Interviewer: The target is a DUF1801 domain-containing protein from Gammaproteobacteria: MQGKDLRDLLEAHPDAKHHLSDANDYLVSYRFDTGTEVAFDPRTVKKCSVFLAKKPPAGLYHPDDLVIYEDDDEPSSALRRVSTKLASTRPLYRVRLKDPDLAKELLDWARLA

The starting design is a 72-residue minibinder: NREEQEAEIDKLLDQIGMAIAEKKPSISKETYADFRKQLFAHILRAMKTTTSEERQALIDDLRALMAEVQAA

Computed backbone of the complex, before any changes:
Amino acid sequence: MQGKDLRDLLEAHPDAKHHLSDANDYLVSYRFDTGTEVAFDPRTVKKCSVFLAKKPPAGLYHPDDLVIYEDDDEPSSALRRVSTKLASTRPLYRVRLKDPDLAKELLDWARLA
Amino acid sequence: NREEQEAEIDKLLDQIGMAIAEKKPSISKETYADFRKQLFAHILRAMKTTTSEERQALIDDLRALMAEVQAA
């Protein structure tokens, strides 16, 4: 799925609101009513991915689609401009999104995590 | 023990997720959606599970769901 598809999904989500954007929409972040933040590149043409503060449970993603950022990793310089929570979290998780229905399930879990 | 139960739950959740994906082309959209709904409910249930009895009940229910998916 594309980054615009993820943005549309979050804009339609009743419990999520747009939080911050980086210059030229390099990254955007959304905040759920629970305080959970997610961030992604809305310009991605193929295989959009989302940053998460917690590891999603098995069954919500394919193992090959998970990237883990450890203490010495730097995922993106723009992340701090849209989410200090995500930028300061280690391990930090990133999930590649292929299916909008699975993406919605992942986001619904993230809101409650 | 707790670690064994938690490992079995994680394994079953992953296996069910893969089985539903494998079945998706051959089942109705309604059946697919129902399997996803049941799996998601068990994921949330796993987050709330605190006792050995609750973990075993979840394992039993996950095995039942896996059997339903495989039979579809």

Where do they meet?

Designer: The target offers a loop from Pro57 to Leu60, Asp99 in another loop, and a helical surface bearing Leu102, Glu105, Asp108, Trp109 and Leu112. The binder faces these with its first two helices. All structures and binding effects here are inferred by computation, not observed.

Interviewer: In binder helix 1, Leu13 rests against target Ala58. Is Leu13 to Phe an improvement over the starting design?

Designer: Yes, a predicted improvement, and it carries forward. Phe13 keeps that contact, binder Asp14 also reaches Ala58, and binder Met47 leaves target Trp109. The larger ring may fit the loop more snugly.

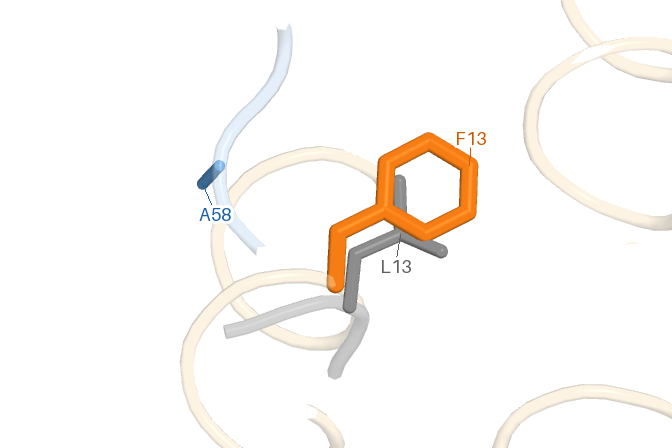
Leu13 to Phe beside target Ala58, with the old side chain gray, the new one orange and target residues blue. In every panel, a dashed line is a polar contact in that particular model; only those that persist from model to model count as bonds in the text.

Interviewer: In binder helix 2, Arg36 hydrogen-bonds to the target's Gly59 backbone, lies against Leu102 and Glu105, and forms a salt bridge with Glu105. Would Arg36 to Asn improve our design?

Designer: No, it's a large predicted setback, with no reliable bound arrangement. Asparagine is neutral and probably too short to link the target's loop and helix.

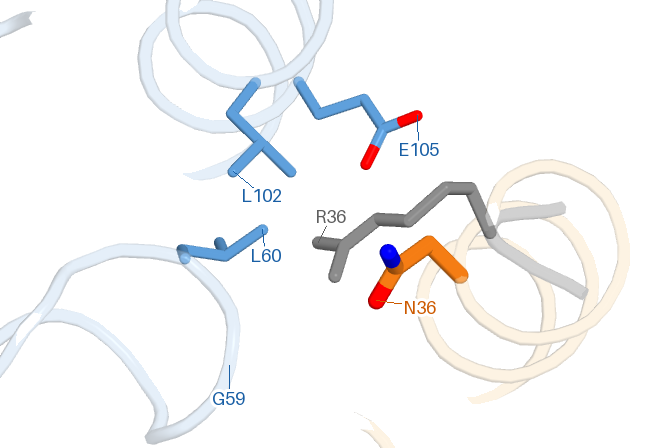
Arg36 to Asn near target Gly59, Leu60, Leu102 and Glu105.

Interviewer: Also in helix 2, Leu39 grazes target Gly59, and Met47 contacts target Leu112. Does Leu39 to Gln with Met47 to Phe improve recognition?

Designer: No, predicted recognition worsens greatly, and the binder's placement becomes uncertain. A polar group at 39 or a rigid ring at 47 could be responsible, but this variant can't separate them.

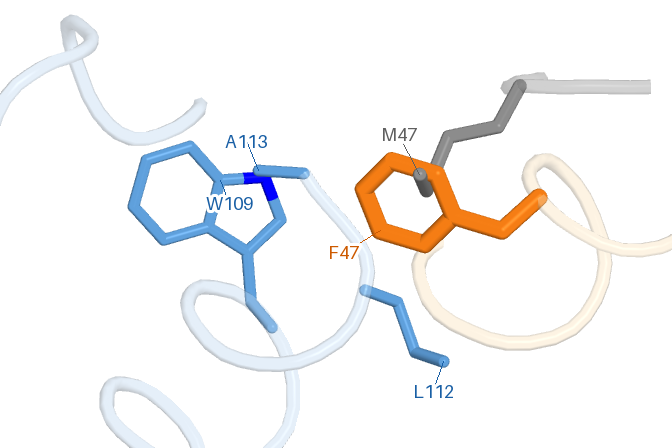
Met47 to Phe near target Trp109, Leu112 and Ala113.

Interviewer: On the same helix, Tyr32 brushes target Asp99 and Leu102. Is Tyr32 to Asn with Met47 to Phe an improvement over the best design so far?

Designer: No, it's predicted to be a long step backward, again without a dependable placement. The shared Phe47 is a suspect, perhaps fitting less easily than flexible methionine, but neither pair isolates it.

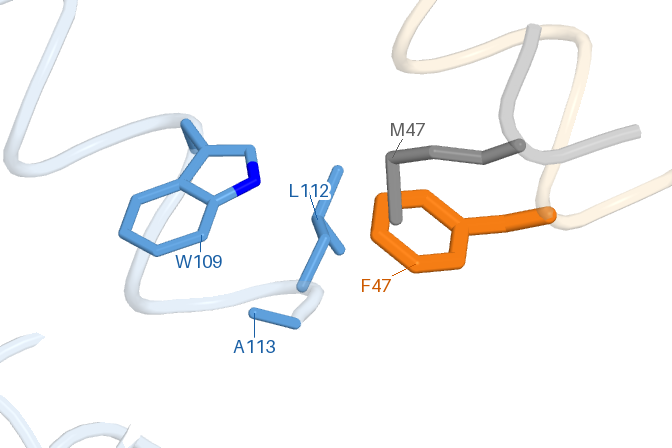
Met47 to Phe, with target Trp109, Leu112 and Ala113.

Interviewer: Back at the contact with target Ala58, would changing binder Phe13 to Ile give us a better design?

Designer: No, a major setback is predicted. Ile13 only skims target Pro57. Binder Met47 gains target Trp109 and Ala113, but binder Lys24 loses its salt bridge to target Asp99, and Arg36 loses target Leu102. Since leucine and phenylalanine both reach Ala58, isoleucine's branching near the backbone may be the problem.

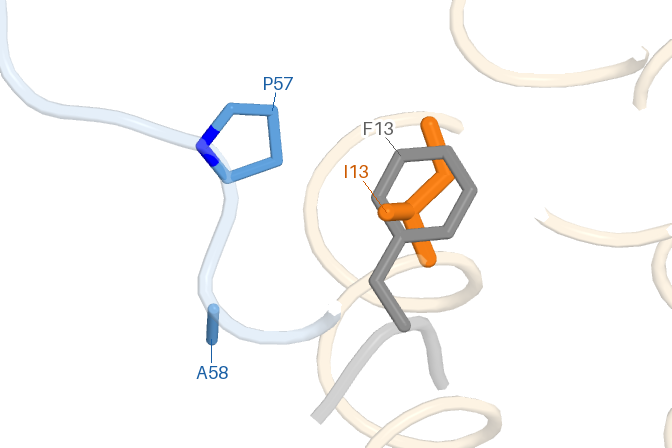
Phe13 to Ile beside target Pro57 and Ala58.

Interviewer: Phe40, in binder helix 2, nestles among target Leu60, Glu105, Asp108 and Trp109. Does Phe40 to Met improve recognition?

Designer: No, modelled recognition worsens. Met40 keeps the helical contacts but loses Leu60, and binder Phe13 slips off target Ala58. A slender chain probably fills this space less well than a broad ring.

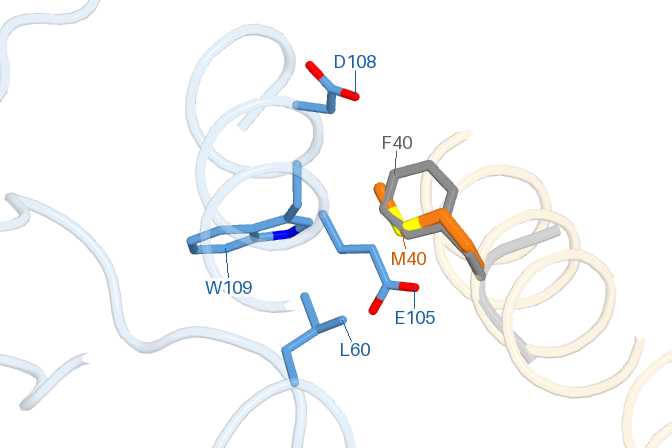
Phe40 to Met among target Leu60, Glu105, Asp108 and Trp109.

Interviewer: Binder Lys37 in helix 2 and Met66 in helix 3 make no lasting contact with the target. Is Lys37 to Ala with Met66 to Leu an improvement?

Designer: Yes, predicted binding improves, and both carry forward. Neither new residue engages the target, so contacts don't explain it. Alanine and leucine both suit helices and might steady the fold, though neither can be credited alone.

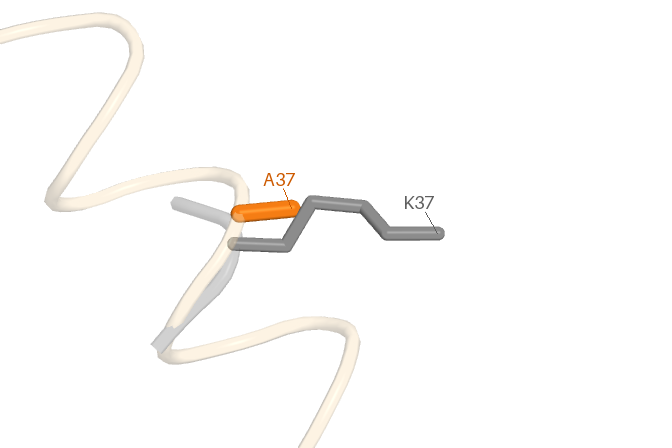
Lys37 to Ala, with no target residue close enough to draw.

Interviewer: Binder Phe40 still sits between target Leu60 and the helix bearing Trp109. Would Phe40 to Asn improve on the best design so far?

Designer: No, it's a severe computed setback, leaving no trustworthy bound structure. A small polar amide presumably gives up the hydrophobic packing that methionine partly preserves.

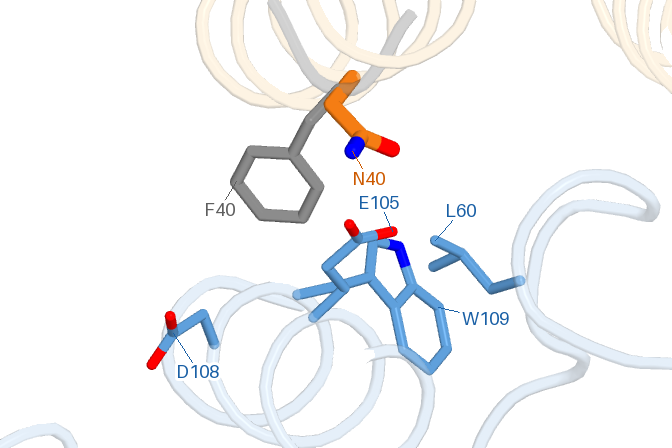
Phe40 to Asn among target Leu60, Glu105, Asp108 and Trp109.

Interviewer: Binder Arg36 still spans target Gly59, Leu102 and Glu105. Does Arg36 to Tyr confer better recognition?

Designer: No, predicted recognition is far worse, and the binding arrangement is unresolved. Tyrosine has bulk and can hydrogen-bond, but that apparently can't replace a flexible, positively charged side chain.

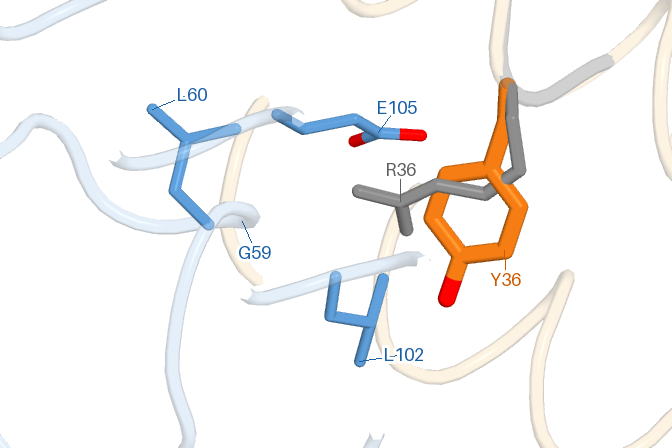
Arg36 to Tyr, laid onto the earlier design's pose, near target Gly59, Leu102 and Glu105.

Interviewer: With those same contacts at stake, is Arg36 to Gly an improvement?

Designer: No, it's a big step backward in the prediction, with no convincing placement. Glycine removes the whole side chain and may also loosen the helix.

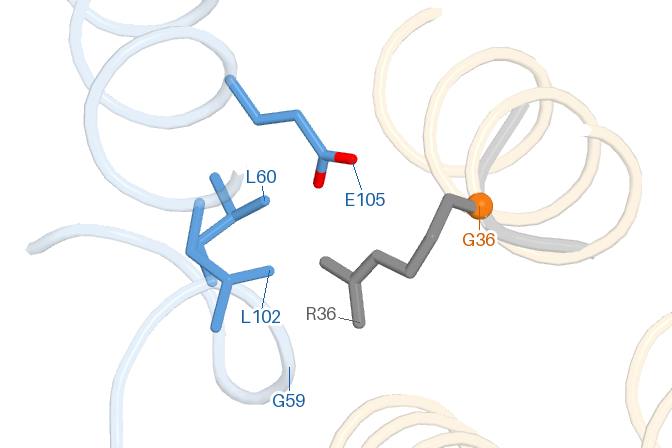
Arg36 to Gly, overlaid on the earlier design's pose, near target Gly59, Leu102 and Glu105.

Interviewer: Would Arg36 to Glu, at that salt bridge to target Glu105, improve our design?

Designer: No, the expected setback is large, and the binder can't be placed reliably. A negative charge would likely repel Glu105, and glutamate can't donate the hydrogen bond to the target's backbone.

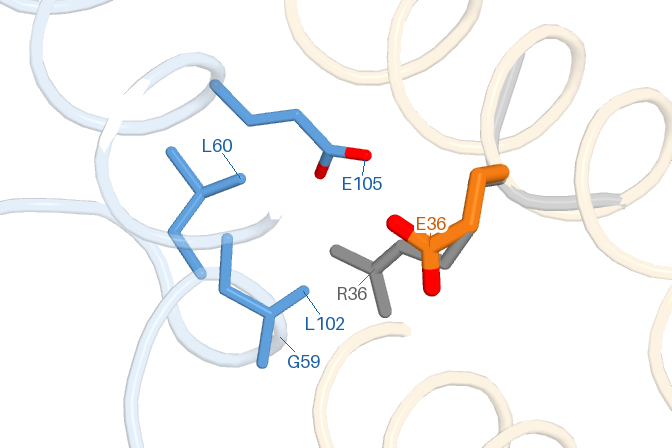
Arg36 to Glu, set on the earlier design's pose, near target Gly59, Leu102 and Glu105.

Interviewer: Lys24, in binder helix 1, forms a salt bridge with target Asp99. Does Lys24 to Arg improve recognition?

Designer: No, predicted recognition is about the same, so lysine stays. Arg24 keeps the charge but holds no consistent contact, which suggests this bridge contributes little.

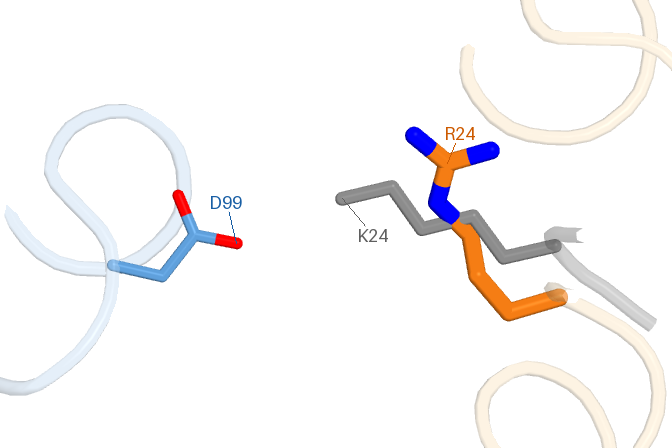
Lys24 to Arg near target Asp99.

Interviewer: On that helix, Asp14 leans on target Ala58. Is Asp14 to Gly an improvement over the best design so far?

Designer: Yes, a computed improvement, and it carries forward. Gly14 only brushes target Ala58 and Gly59, while binder Asp10 gains a hydrogen bond to the Ala58 backbone and binder Leu44 eases off target Leu112. Removing the side chain may let helix 1 settle against the loop.

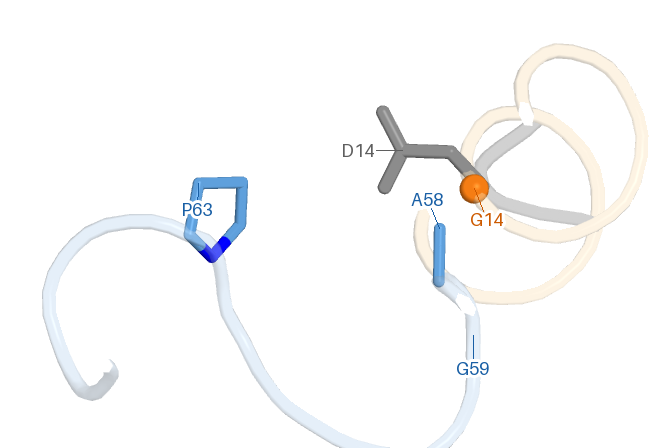
Asp14 to Gly near target Ala58, Gly59 and Pro63.

Interviewer: His42, in binder helix 2, has no regular partner on the target. Would His42 to Phe improve our design?

Designer: No, it's predicted to be a lateral change, and histidine stays. Phe42 finds no partner either, so its hydrophobic ring probably adds nothing to the interface.

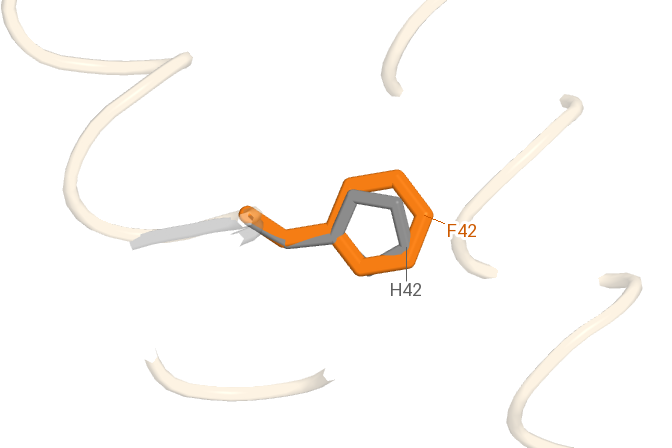
His42 to Phe, with no target residue near enough to show.

Interviewer: Binder Leu39 now rests against target Gly59. Does Leu39 to Phe improve recognition?

Designer: No, modelled recognition worsens. Phe39 keeps that contact, and binder Leu44 and Met47 regain target Leu112 and Trp109, respectively. However, binder Asp10 loses its hydrogen bond and Arg36 loses target Leu102. The extra bulk may shift how the binder sits.

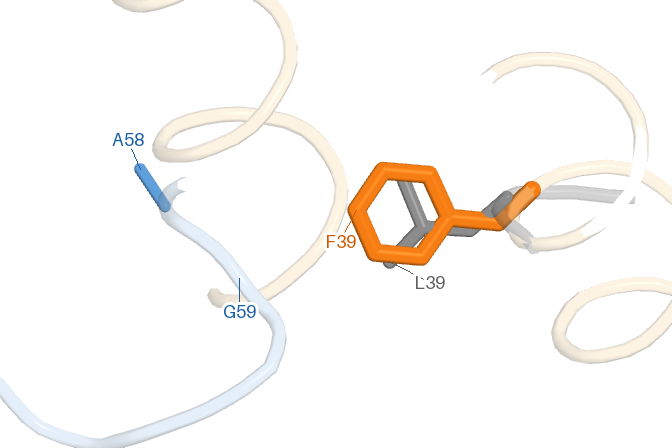
Leu39 to Phe beside target Ala58 and Gly59.

Interviewer: At that same Gly59 contact, is Leu39 to Val an improvement?

Designer: No, it's a predicted step backward. Val39 no longer holds the target, and binder Phe13 loses a contact with target Pro57. Valine seems too short, so leucine may be the size that suits this gap.

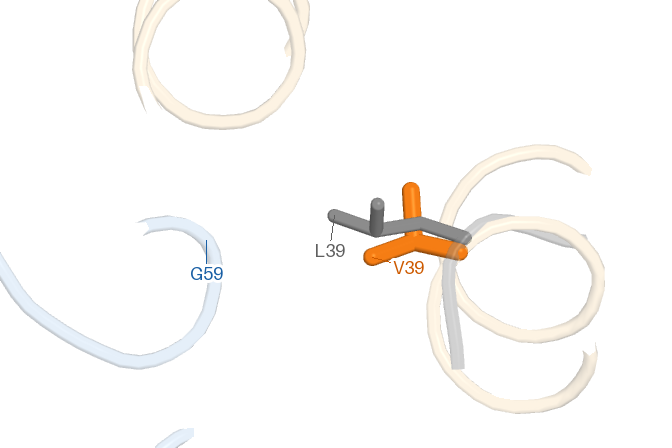
Leu39 to Val beside target Gly59.

Interviewer: Binder Arg36 still links target Gly59, Leu102 and Glu105, while Leu44, further along helix 2, grazes target Leu112. Would Arg36 to Asn with Leu44 to Ile improve our design?

Designer: No, a heavy setback is predicted. Asn36 only skims Leu102 and Glu105, and Ile44 stays marginal, although binder Tyr32 gains a hydrogen bond to target Asp99. Losing arginine is probably explanation enough, since Asn36 alone also fares very poorly.

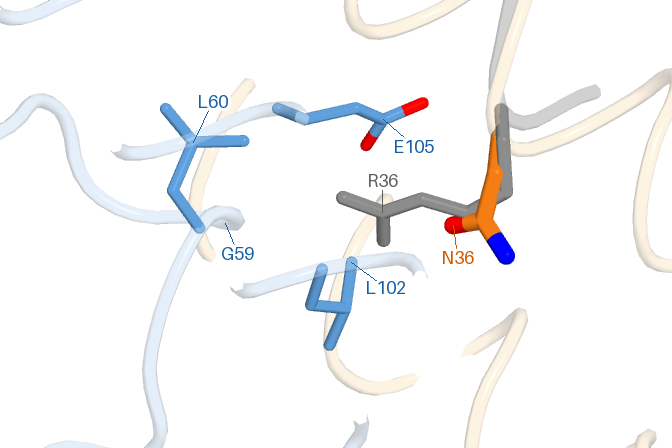
Arg36 to Asn, with target Gly59, Leu60, Leu102 and Glu105.

Interviewer: Binder Phe13 covers target Pro57 and Ala58, and Phe40 meets target Leu60, Glu105, Asp108 and Trp109. Does Phe13 to Trp with Phe40 to Met improve recognition?

Designer: No, predicted recognition worsens. Trp13 keeps only Pro57, and Met40 only Leu60 and Glu105, while binder Met47 gains Trp109. Met40 is unfavorable by itself and may explain the decline, leaving tryptophan's effect uncertain.

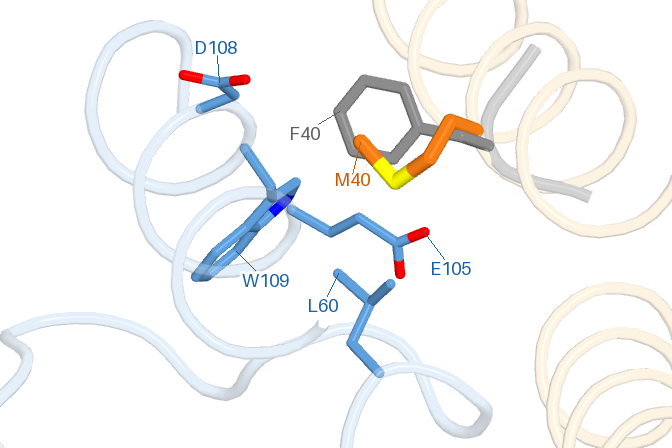
Phe40 to Met, with target Leu60, Glu105, Asp108 and Trp109.

Interviewer: Which design ranks best overall?

Designer: The one combining Leu13 to Phe, Asp14 to Gly, Lys37 to Ala and Met66 to Leu. It ranks far above the start for predicted binding, with a confidently modelled interface. Its sequence is: NREEQEAEIDKLFGQIGMAIAEKKPSISKETYADFRAQLFAHILRAMKTTTSEERQALIDDLRALLAEVQAA

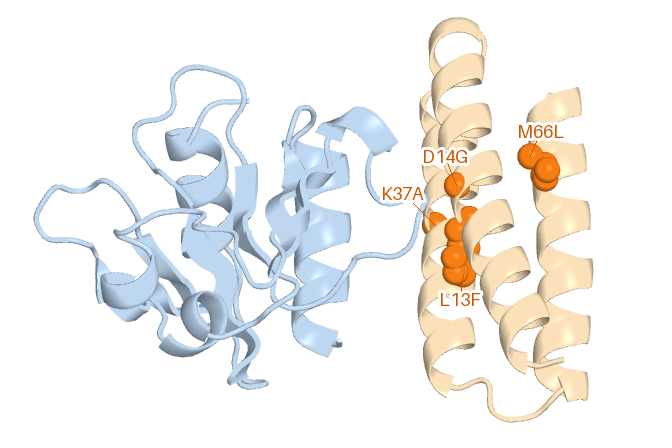
The final complex, with the target pale blue, the binder pale orange and side chains that differ from the start as orange spheres.

Interviewer: What does this target want from a binder?

Designer: The predictions favor two anchors on binder helix 2. Arg36 supplies the reach and positive charge to join the target's Gly59 backbone to Glu105, and Phe40 sets an aromatic ring between target Leu60 and the helix bearing Trp109. Beside them, a medium-sized hydrophobic residue, Leu39, suits target Gly59. Binder Ile43 meets target Pro57 and Leu60, and Met47 meets target Leu112, though no variant isolates their value.

On helix 1, they favor Phe13 over the target loop and glycine at 14, which may help binder Asp10 reach the loop's backbone. Away from the interface, Ala37 and Leu66 are favored as a pair, while the Lys24 salt bridge appears dispensable.

They argue against replacing Arg36, trading the ring at 40 for a slender or polar side chain, placing isoleucine at 13, or making 39 bulkier or shorter. Phenylalanine at 47 also warrants caution, though only on the evidence of paired substitutions.